# Nanobody variants against a bacterial GAF domain-containing protein

Target, a bacterial GAF domain-containing protein: MIDGADRAVVLGVCGMSATDERSVRRVDRFEQVADGSFVWTRTSSGEFFLGRISGPLFEDHGLEALASELTYARTCRWTAEPVPEAEVPPATLRTFARGGRNFQQTHDDSVGAQSADVWRRRGR

Starting nanobody (numbered sequentially, not by an antibody scheme): EVQLVESGGGLVQPGGSLRLSCAASGFTFHPLSLIGWVRRAPGKGEELVAYIIVGYGETWYADSVKGRFTISADISKNTAYLQMNSLRVEDTAVYYCARGYMNALEGVLVDYWGQGTLVTVSS

Predicted starting complex, target first:
Amino acid sequence: MIDGADRAVVLGVCGMSATDERSVRRVDRFEQVADGSFVWTRTSSGEFFLGRISGPLFEDHGLEALASELTYARTCRWTAEPVPEAEVPPATLRTFARGGRNFQQTHDDSVGAQSADVWRRRGR
Amino acid sequence: EVQLVESGGGLVQPGGSLRLSCAASGFTFHPLSLIGWVRRAPGKGEELVAYIIVGYGETWYADSVKGRFTISADISKNTAYLQMNSLRVEDTAVYYCARGYMNALEGVLVDYWGQGTLVTVSS
Repeated sequence: MIDGADRAVVLGVCGMSATDERSVRRVDRFEQVADGSFVWTRTSSGEFFLGRISGPLFEDHGLEALASELTYARTCRWTAEPVPEAEVPPATLRTFARGGRNFQQTHDDSVGAQSADVWRRRGR
Repeated sequence: EVQLVESGGGLVQPGGSLRLSCAASGFTFHPLSLIGWVRRAPGKGEELVAYIIVGYGETWYADSVKGRFTISADISKNTAYLQMNSLRVEDTAVYYCARGYMNALEGVLVDYWGQGTLVTVSS
């Protein structure tokens, strides 16, 4: 199985699948996320990448997108290299440590500011 | 600072072969890194020739070079390669190594360019 976070970083996207009513509502909320919003992901190797979401929601029905659960996606510009764990916001680390979703949007003003500082140093 | 340094260009006859190298410094190849080659022929625009996703070995080639060129990478040496076989006069160009990323709407975008190495194919 291809890890969705790994493929998302490679393809320059952030996304999810929608197989039931709950996940369809989640896709609707994802569509409404503002351009320029930060997102964190943790790859299969346990490394962290910071991304910036942009553009409209699109659908990809190809076999790779289905296998990676990236059938509903938005463009996302990811850092070129993993962000060192010491630079990842502590709240984000805690969310991933407890088994949070592959893609963690920043909701907290302080996490947003911390993410912006990381992006200033490492973004593209 | 990020640097990409190409080498291996030169003059070669049609049907010949060359191997280009791209040594990276200022960053370390990551398995998810996208490294590619872009060429610019005299009086023409840029053409993306090939790219590789370094750790997975996933590759892409332009139709104009498919079957003749092979891209590869060695993470331990922080270096990418382009093996160019069965060269033709129309392959004459300056070849640039590039670090890039995928954009789902715009395709491959380049964030760092090398200085380029000249390949001349002539009889």

All structures and outcomes here came from computational prediction, and none was measured in an assay.

1. Gly100Leu replaced a CDR3 glycine that only grazed target Arg124. With it included, the nanobody was predicted to outbind the starting design, and it became the reference, the best design so far and the basis for further variants. Leu100 also only grazed Arg124, so its contacts did not explain the gain. Replacing a flexible glycine may have steadied the loop.

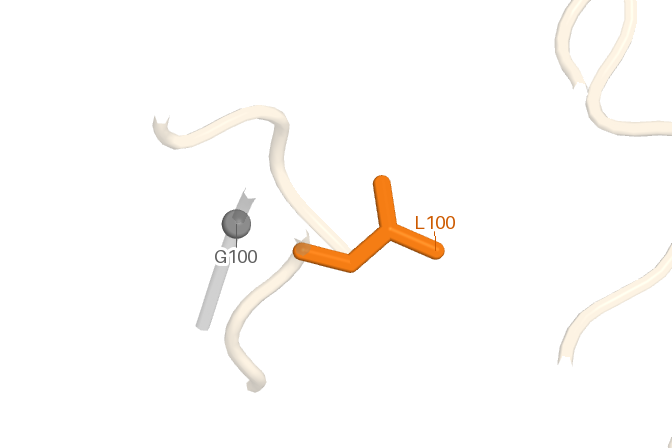
Gly100Leu, with the old side chain gray and the new one orange; target residues, blue in close-ups, are too distant to appear here. Here and below, any dashes link polar atoms that lie close in one sampled model; the description keeps to bonds found in a majority of the models.

2. Leu32Arg replaced a CDR1 leucine that packed against target Asp6, Val9, Val10 and Phe49. It was likely a large setback for predicted binding, and the reference stayed. The variant could not be placed reliably on the target. A long, charged side chain probably suited this mostly hydrophobic patch poorly, even with Asp6 nearby.

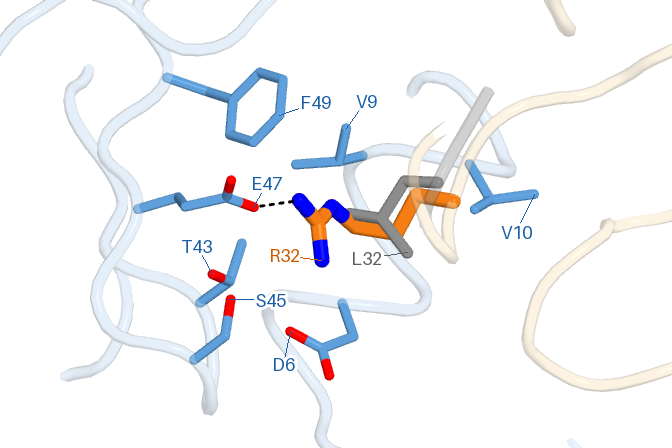
Leu32Arg with target Asp6, Val9, Val10, Glu47 and Phe49.

3. Leu32His changed the same leucine, while Asn103Glu replaced a CDR3 residue lightly touching target Leu11 and Thr75. Considered together, they greatly worsened predicted binding and were dropped. No dependable model of the complex emerged. A polar ring may have fitted badly where the leucine had been, but the effects of the two replacements could not be separated.

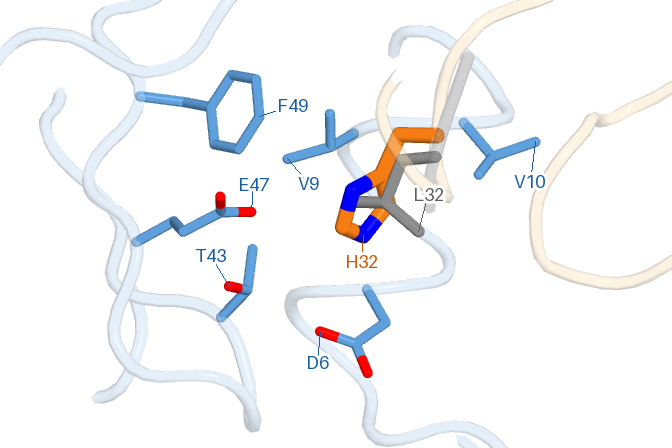
Leu32His with target Asp6, Val9, Val10 and Phe49.

4. Asp111Gln replaced the CDR3 aspartate that formed a salt bridge with target Arg124. In predicted binding, the advantage went to the reference by a wide margin. The variant's position on the target was uncertain. Glutamine can form hydrogen bonds but carries no charge, so losing the ion pair was the likely cause.

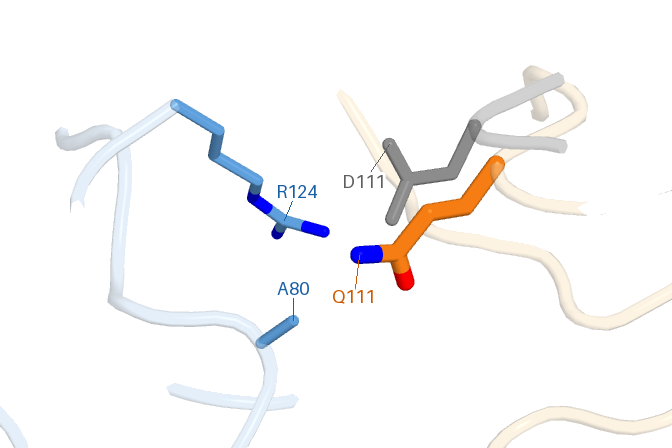
Asp111Gln with target Ala80 and Arg124.

5. Tyr101Ser replaced a CDR3 tyrosine that, in the reference, lay against target Arg77 and Arg124 and hydrogen-bonded to Arg77. It seemed to hurt modelled binding badly and was not kept. The prediction settled on no clear binding arrangement. An aromatic ring offers arginines a broad surface to rest on, which the much smaller serine presumably could not supply.

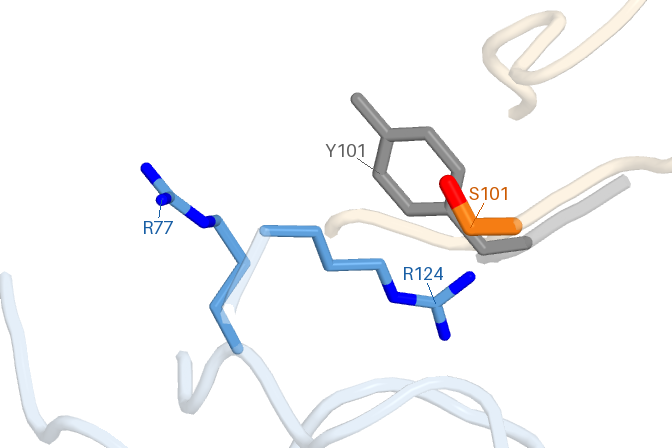
Tyr101Ser with target Arg77 and Arg124.

6. Ile53Met replaced a CDR2 isoleucine resting on target Val10. With this replacement, the nanobody was predicted to fall far short of the reference. Met53 still rested on Val10, so the contacts alone did not account for the loss. The stiffer, branched isoleucine may have fitted more snugly or supported its own loop better.

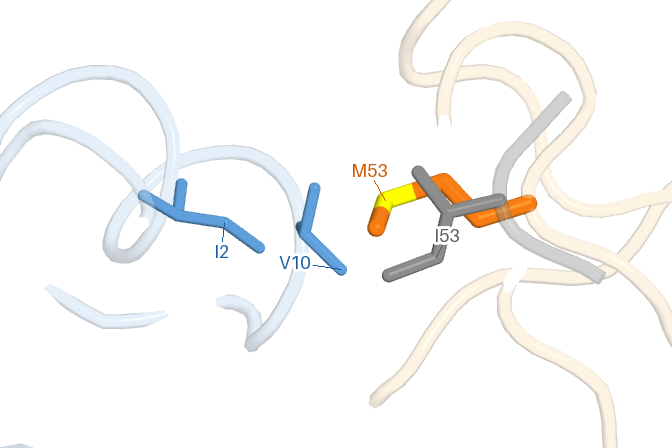
Ile53Met with target Ile2 and Val10.

7. Tyr101Asp put a short acidic side chain in place of the tyrosine lying against target Arg77 and Arg124. The prediction made it a likely major setback, and the reference stood. No trustworthy placement was obtained. Although its charge complemented the arginines, aspartate probably lacked the reach and surface to stand in for the ring.

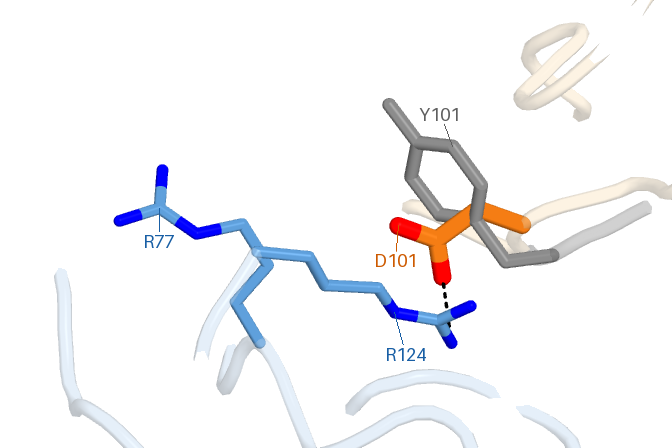
Tyr101Asp with target Arg77 and Arg124.

8. Leu32Val shortened the CDR1 side chain seated among target Asp6, Val9, Val10 and Phe49. It left predicted binding about the same and was not carried forward. Val32 kept those partners, while binder Phe27 gained packing against target Glu81 and binder Tyr56 a hydrogen bond to target Ser44. The patch apparently accepted a slightly smaller aliphatic residue.

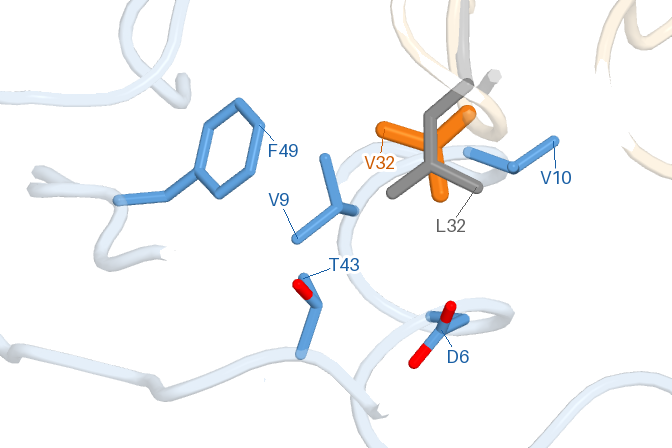
Leu32Val with target Asp6, Val9, Val10, Thr43 and Phe49.

9. Leu32Asp put an acid into the same patch, and Leu105Gln replaced a CDR3 leucine that brushed target Thr75. Set against this variant, the reference held a large advantage in computed binding. The new contacts could not be established. Burying a carboxylate among hydrophobic residues and beside target Asp6 was a plausible cause, though Gln105 may have contributed.

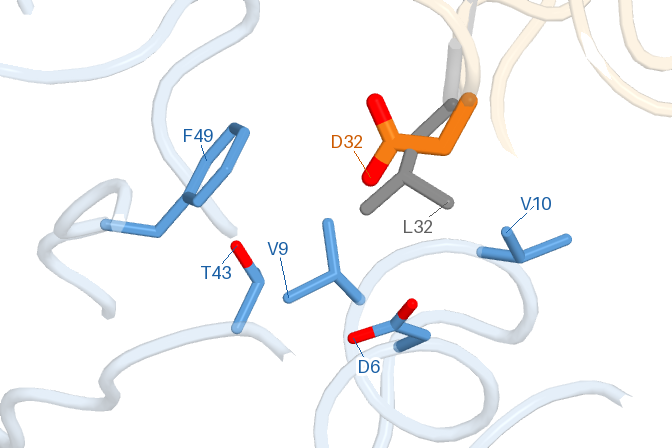
Leu32Asp with target Asp6, Val9, Val10, Thr43 and Phe49.

10. Ala104Pro replaced a CDR3 alanine that touched target Phe58. It appeared to help predicted binding, and the variant, which also carried Leu100, became the reference. Pro104 kept the Phe58 contact and reached target Val13 and Thr75 as well. Its ring probably covered this largely nonpolar surface more fully, and its restricted backbone may have held the loop in a suitable shape.

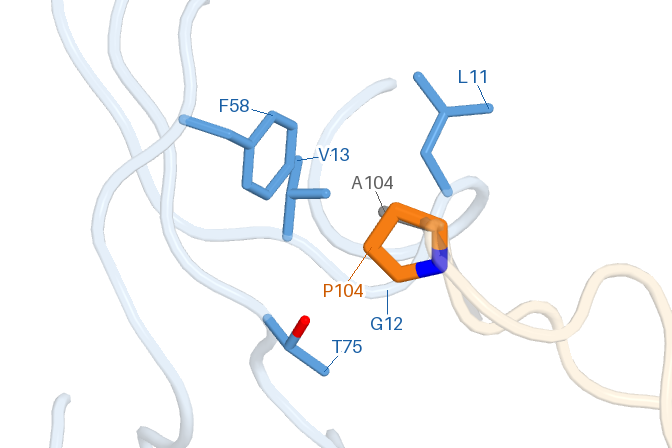
Ala104Pro with target Leu11, Gly12, Val13, Phe58 and Thr75.

11. Leu32Trp put a large aromatic residue in place of the leucine contacting target Asp6, Val9, Val10 and Phe49. Carrying it, the nanobody was expected to bind far less well than the reference. The complex could not be modelled with confidence. Since valine had been tolerated, the likely problem was bulk, which a hydrophobic character did not make up for.

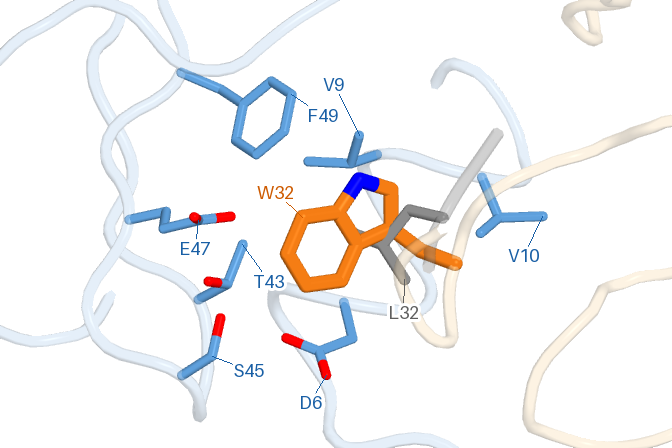
Leu32Trp with target Asp6, Val9, Val10, Thr43 and Phe49.

12. Phe27Asn replaced a CDR1 phenylalanine in marginal contact with target Glu81. It was likely a setback for computed binding and was not kept. Asn27 had no consistent contact with the target, although binder Arg99 gained a salt bridge to Glu81 and a hydrogen bond to the backbone of target Ala80. The ring may have helped to shape CDR1, a role that those polar contacts would not replace.

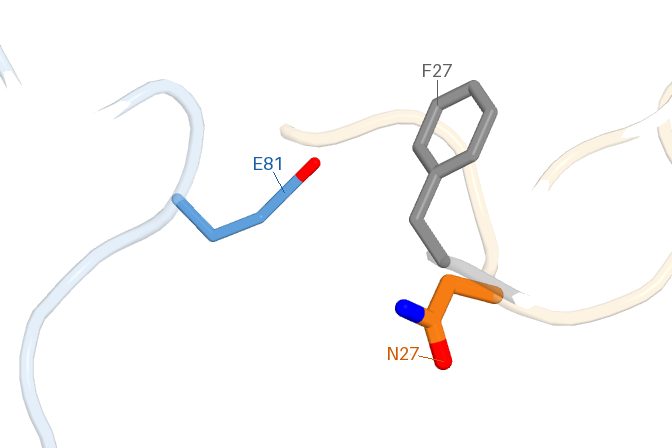
Phe27Asn with target Glu81.

13. Leu100Val and Asp111Arg changed two CDR3 residues near target Arg124, which the leucine grazed and the aspartate held in a salt bridge. Taken together, they sharply worsened predicted binding, and the reference remained. No reliable binding geometry was found. Facing one arginine with another probably turned attraction into repulsion, in keeping with Asp111Gln, but the share due to Val100 was unknown.

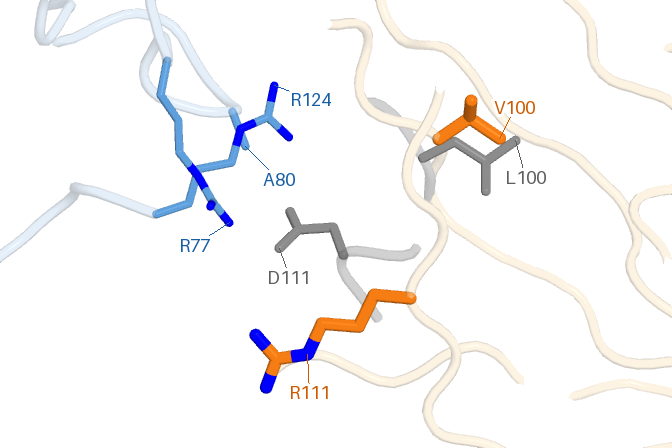
Leu100Val and Asp111Arg with target Arg77, Ala80 and Arg124.

14. Phe27Arg and His30Trp both lay in CDR1, where Phe27 skimmed target Glu81 and His30 hydrogen-bonded to target Glu47 while packing against Phe49 and Pro82. The comparison of predicted binding favored the reference. Arg27 packed and formed a salt bridge with Glu81 but came near the like charge of target Arg122. Trp30 lay on target Ala80, Glu81 and Pro82, without the Glu47 and Phe49 contacts. Elsewhere, binder Leu32 reached target Thr43, and binder Arg99 paired with Glu81 and no longer sat near target Arg124. Losing the histidine's contacts or the Phe27 ring may have outweighed these gains.

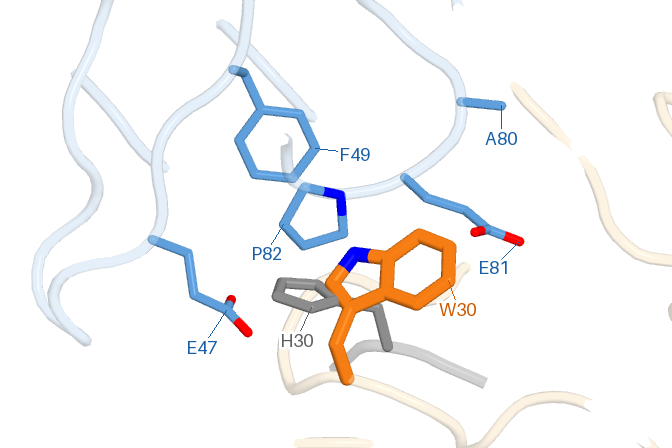
His30Trp with target Glu47, Phe49, Ala80, Glu81 and Pro82.

15. Val108Gly removed a CDR3 side chain that had no stable contact with the target. It seemed to hurt predicted binding and was dropped. Gly108 made no such contact either, leaving the result unexplained by the interface. Glycine may have loosened the loop that presented the contacting residues.

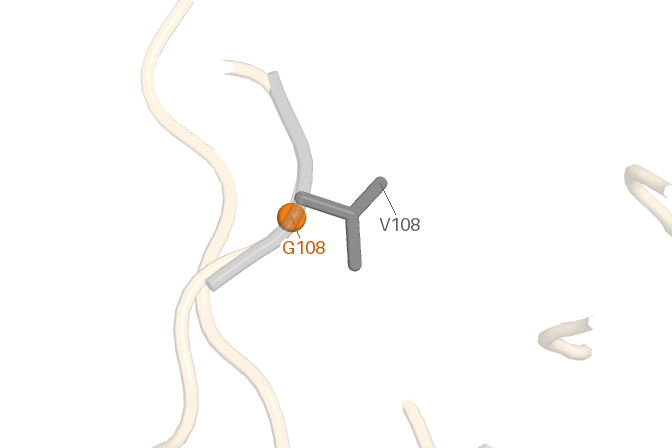
Val108Gly, with no target residue near enough to be drawn.

16. Leu32Lys changed the leucine on target Asp6, Val9, Val10 and Phe49, and Pro104Leu changed the proline on target Val13, Phe58 and Thr75. With both included, the nanobody was predicted to underperform the reference severely. Its placement was too uncertain to assign contacts. Lysine plausibly met the same difficulty as arginine at position 32, so the result said little about leucine at 104.

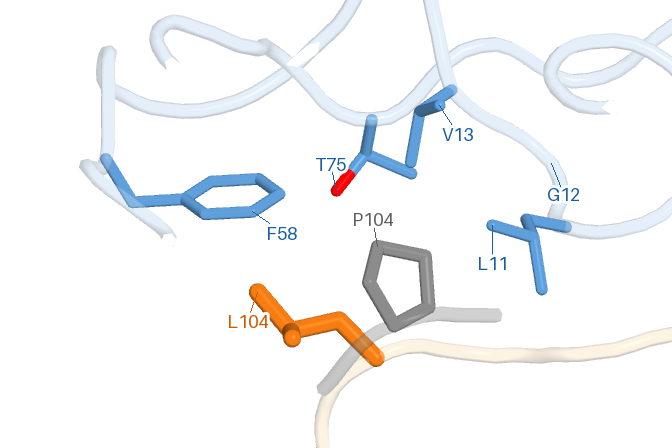
Pro104Leu with target Leu11, Gly12, Val13, Phe58 and Thr75.

17. Tyr101Glu replaced the CDR3 tyrosine, which in the current reference packed only against target Arg124. It was a likely setback in modelled binding, and the tyrosine stayed. Glu101 packed against target Arg77 and Arg124 and formed salt bridges with both. Its greater reach may explain why it cost less than aspartate had in the earlier reference. Even so, ion pairs carry a cost in shed water and apparently did not match the aromatic ring.

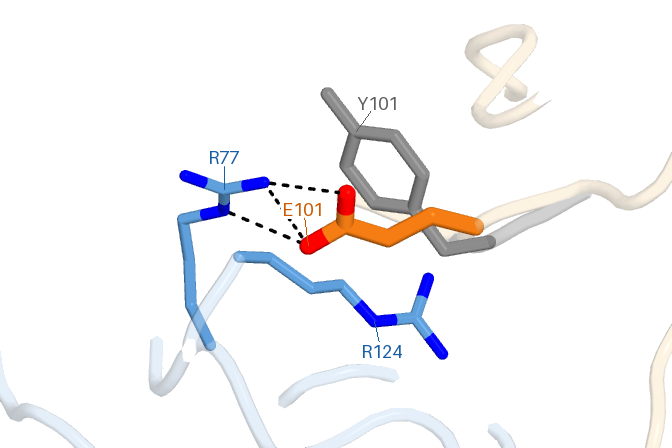
Tyr101Glu with target Arg77 and Arg124.

18. Met102Lys and Leu105Phe changed CDR3, where the methionine lay against target Val10 and Leu11 and the leucine just reached target Thr75. Considered as a pair, they improved predicted binding, and the variant became the reference. Lys102 kept only the Leu11 contact, presumably through its aliphatic stem, while Phe105 packed against target Phe58. The new aromatic contact was a plausible source of the gain, but neither replacement was tested alone.

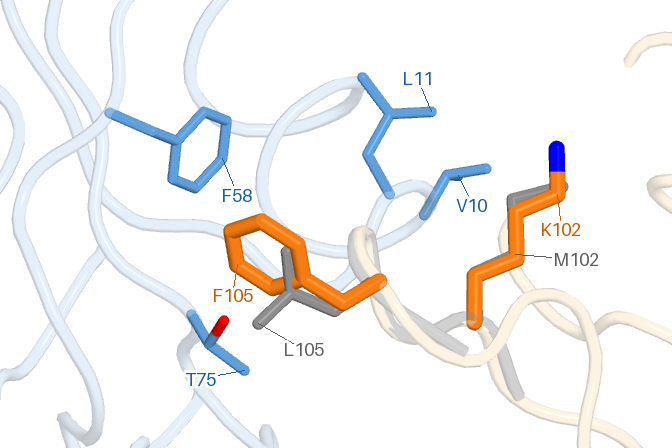
Met102Lys and Leu105Phe with target Val10, Leu11, Phe58 and Thr75.

The best design overall was variant 18, carrying Gly100Leu, Met102Lys, Ala104Pro and Leu105Phe. It was predicted to bind far better than the starting nanobody, and its interface was modelled with confidence.

Final sequence: EVQLVESGGGLVQPGGSLRLSCAASGFTFHPLSLIGWVRRAPGKGEELVAYIIVGYGETWYADSVKGRFTISADISKNTAYLQMNSLRVEDTAVYYCARLYKNPFEGVLVDYWGQGTLVTVSS

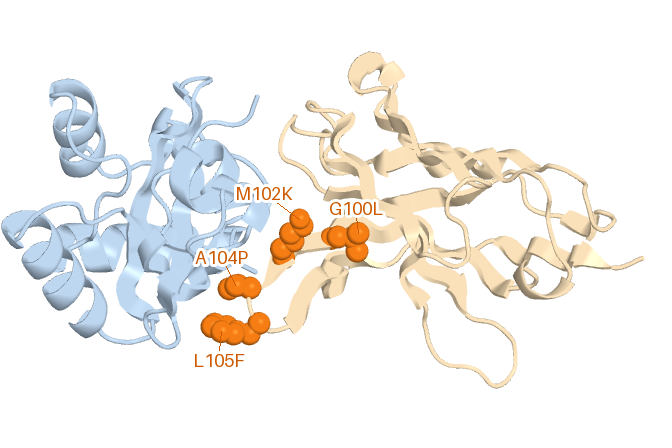
The whole final complex, with the target pale blue, the binder pale orange and the side chains that differ from the start shown as orange spheres.

Against this target, the predictions favored a compact aliphatic residue, leucine or valine, at binder position 32, facing target Val9, Val10 and Phe49. Nearby, isoleucine was strongly preferred to methionine at binder position 53, on target Val10. The best design also had Leu34 on Val10, Tyr56 hydrogen-bonded to target Asp6 and His30 hydrogen-bonded to target Glu47, though none of these was varied alone. Phenylalanine was preferred to asparagine at binder position 27, beside target Glu81.

In CDR3, the predictions favored an aromatic Tyr101 and an acidic Asp111 against target Arg124. They also favored fuller nonpolar packing around target Phe58, supplied by Pro104 and by Phe105, the latter tested only alongside Lys102. Leu100 and Val108 both fared better than glycine despite little or no target contact, which suggested that loop shape mattered too.

The predictions argued against charge or great bulk at binder position 32, loss of the negative charge at 111, small or acidic residues at 101, and glycine at 100 or 108. Variants that gained salt bridges while giving up an existing aromatic residue were all predicted to bind less well.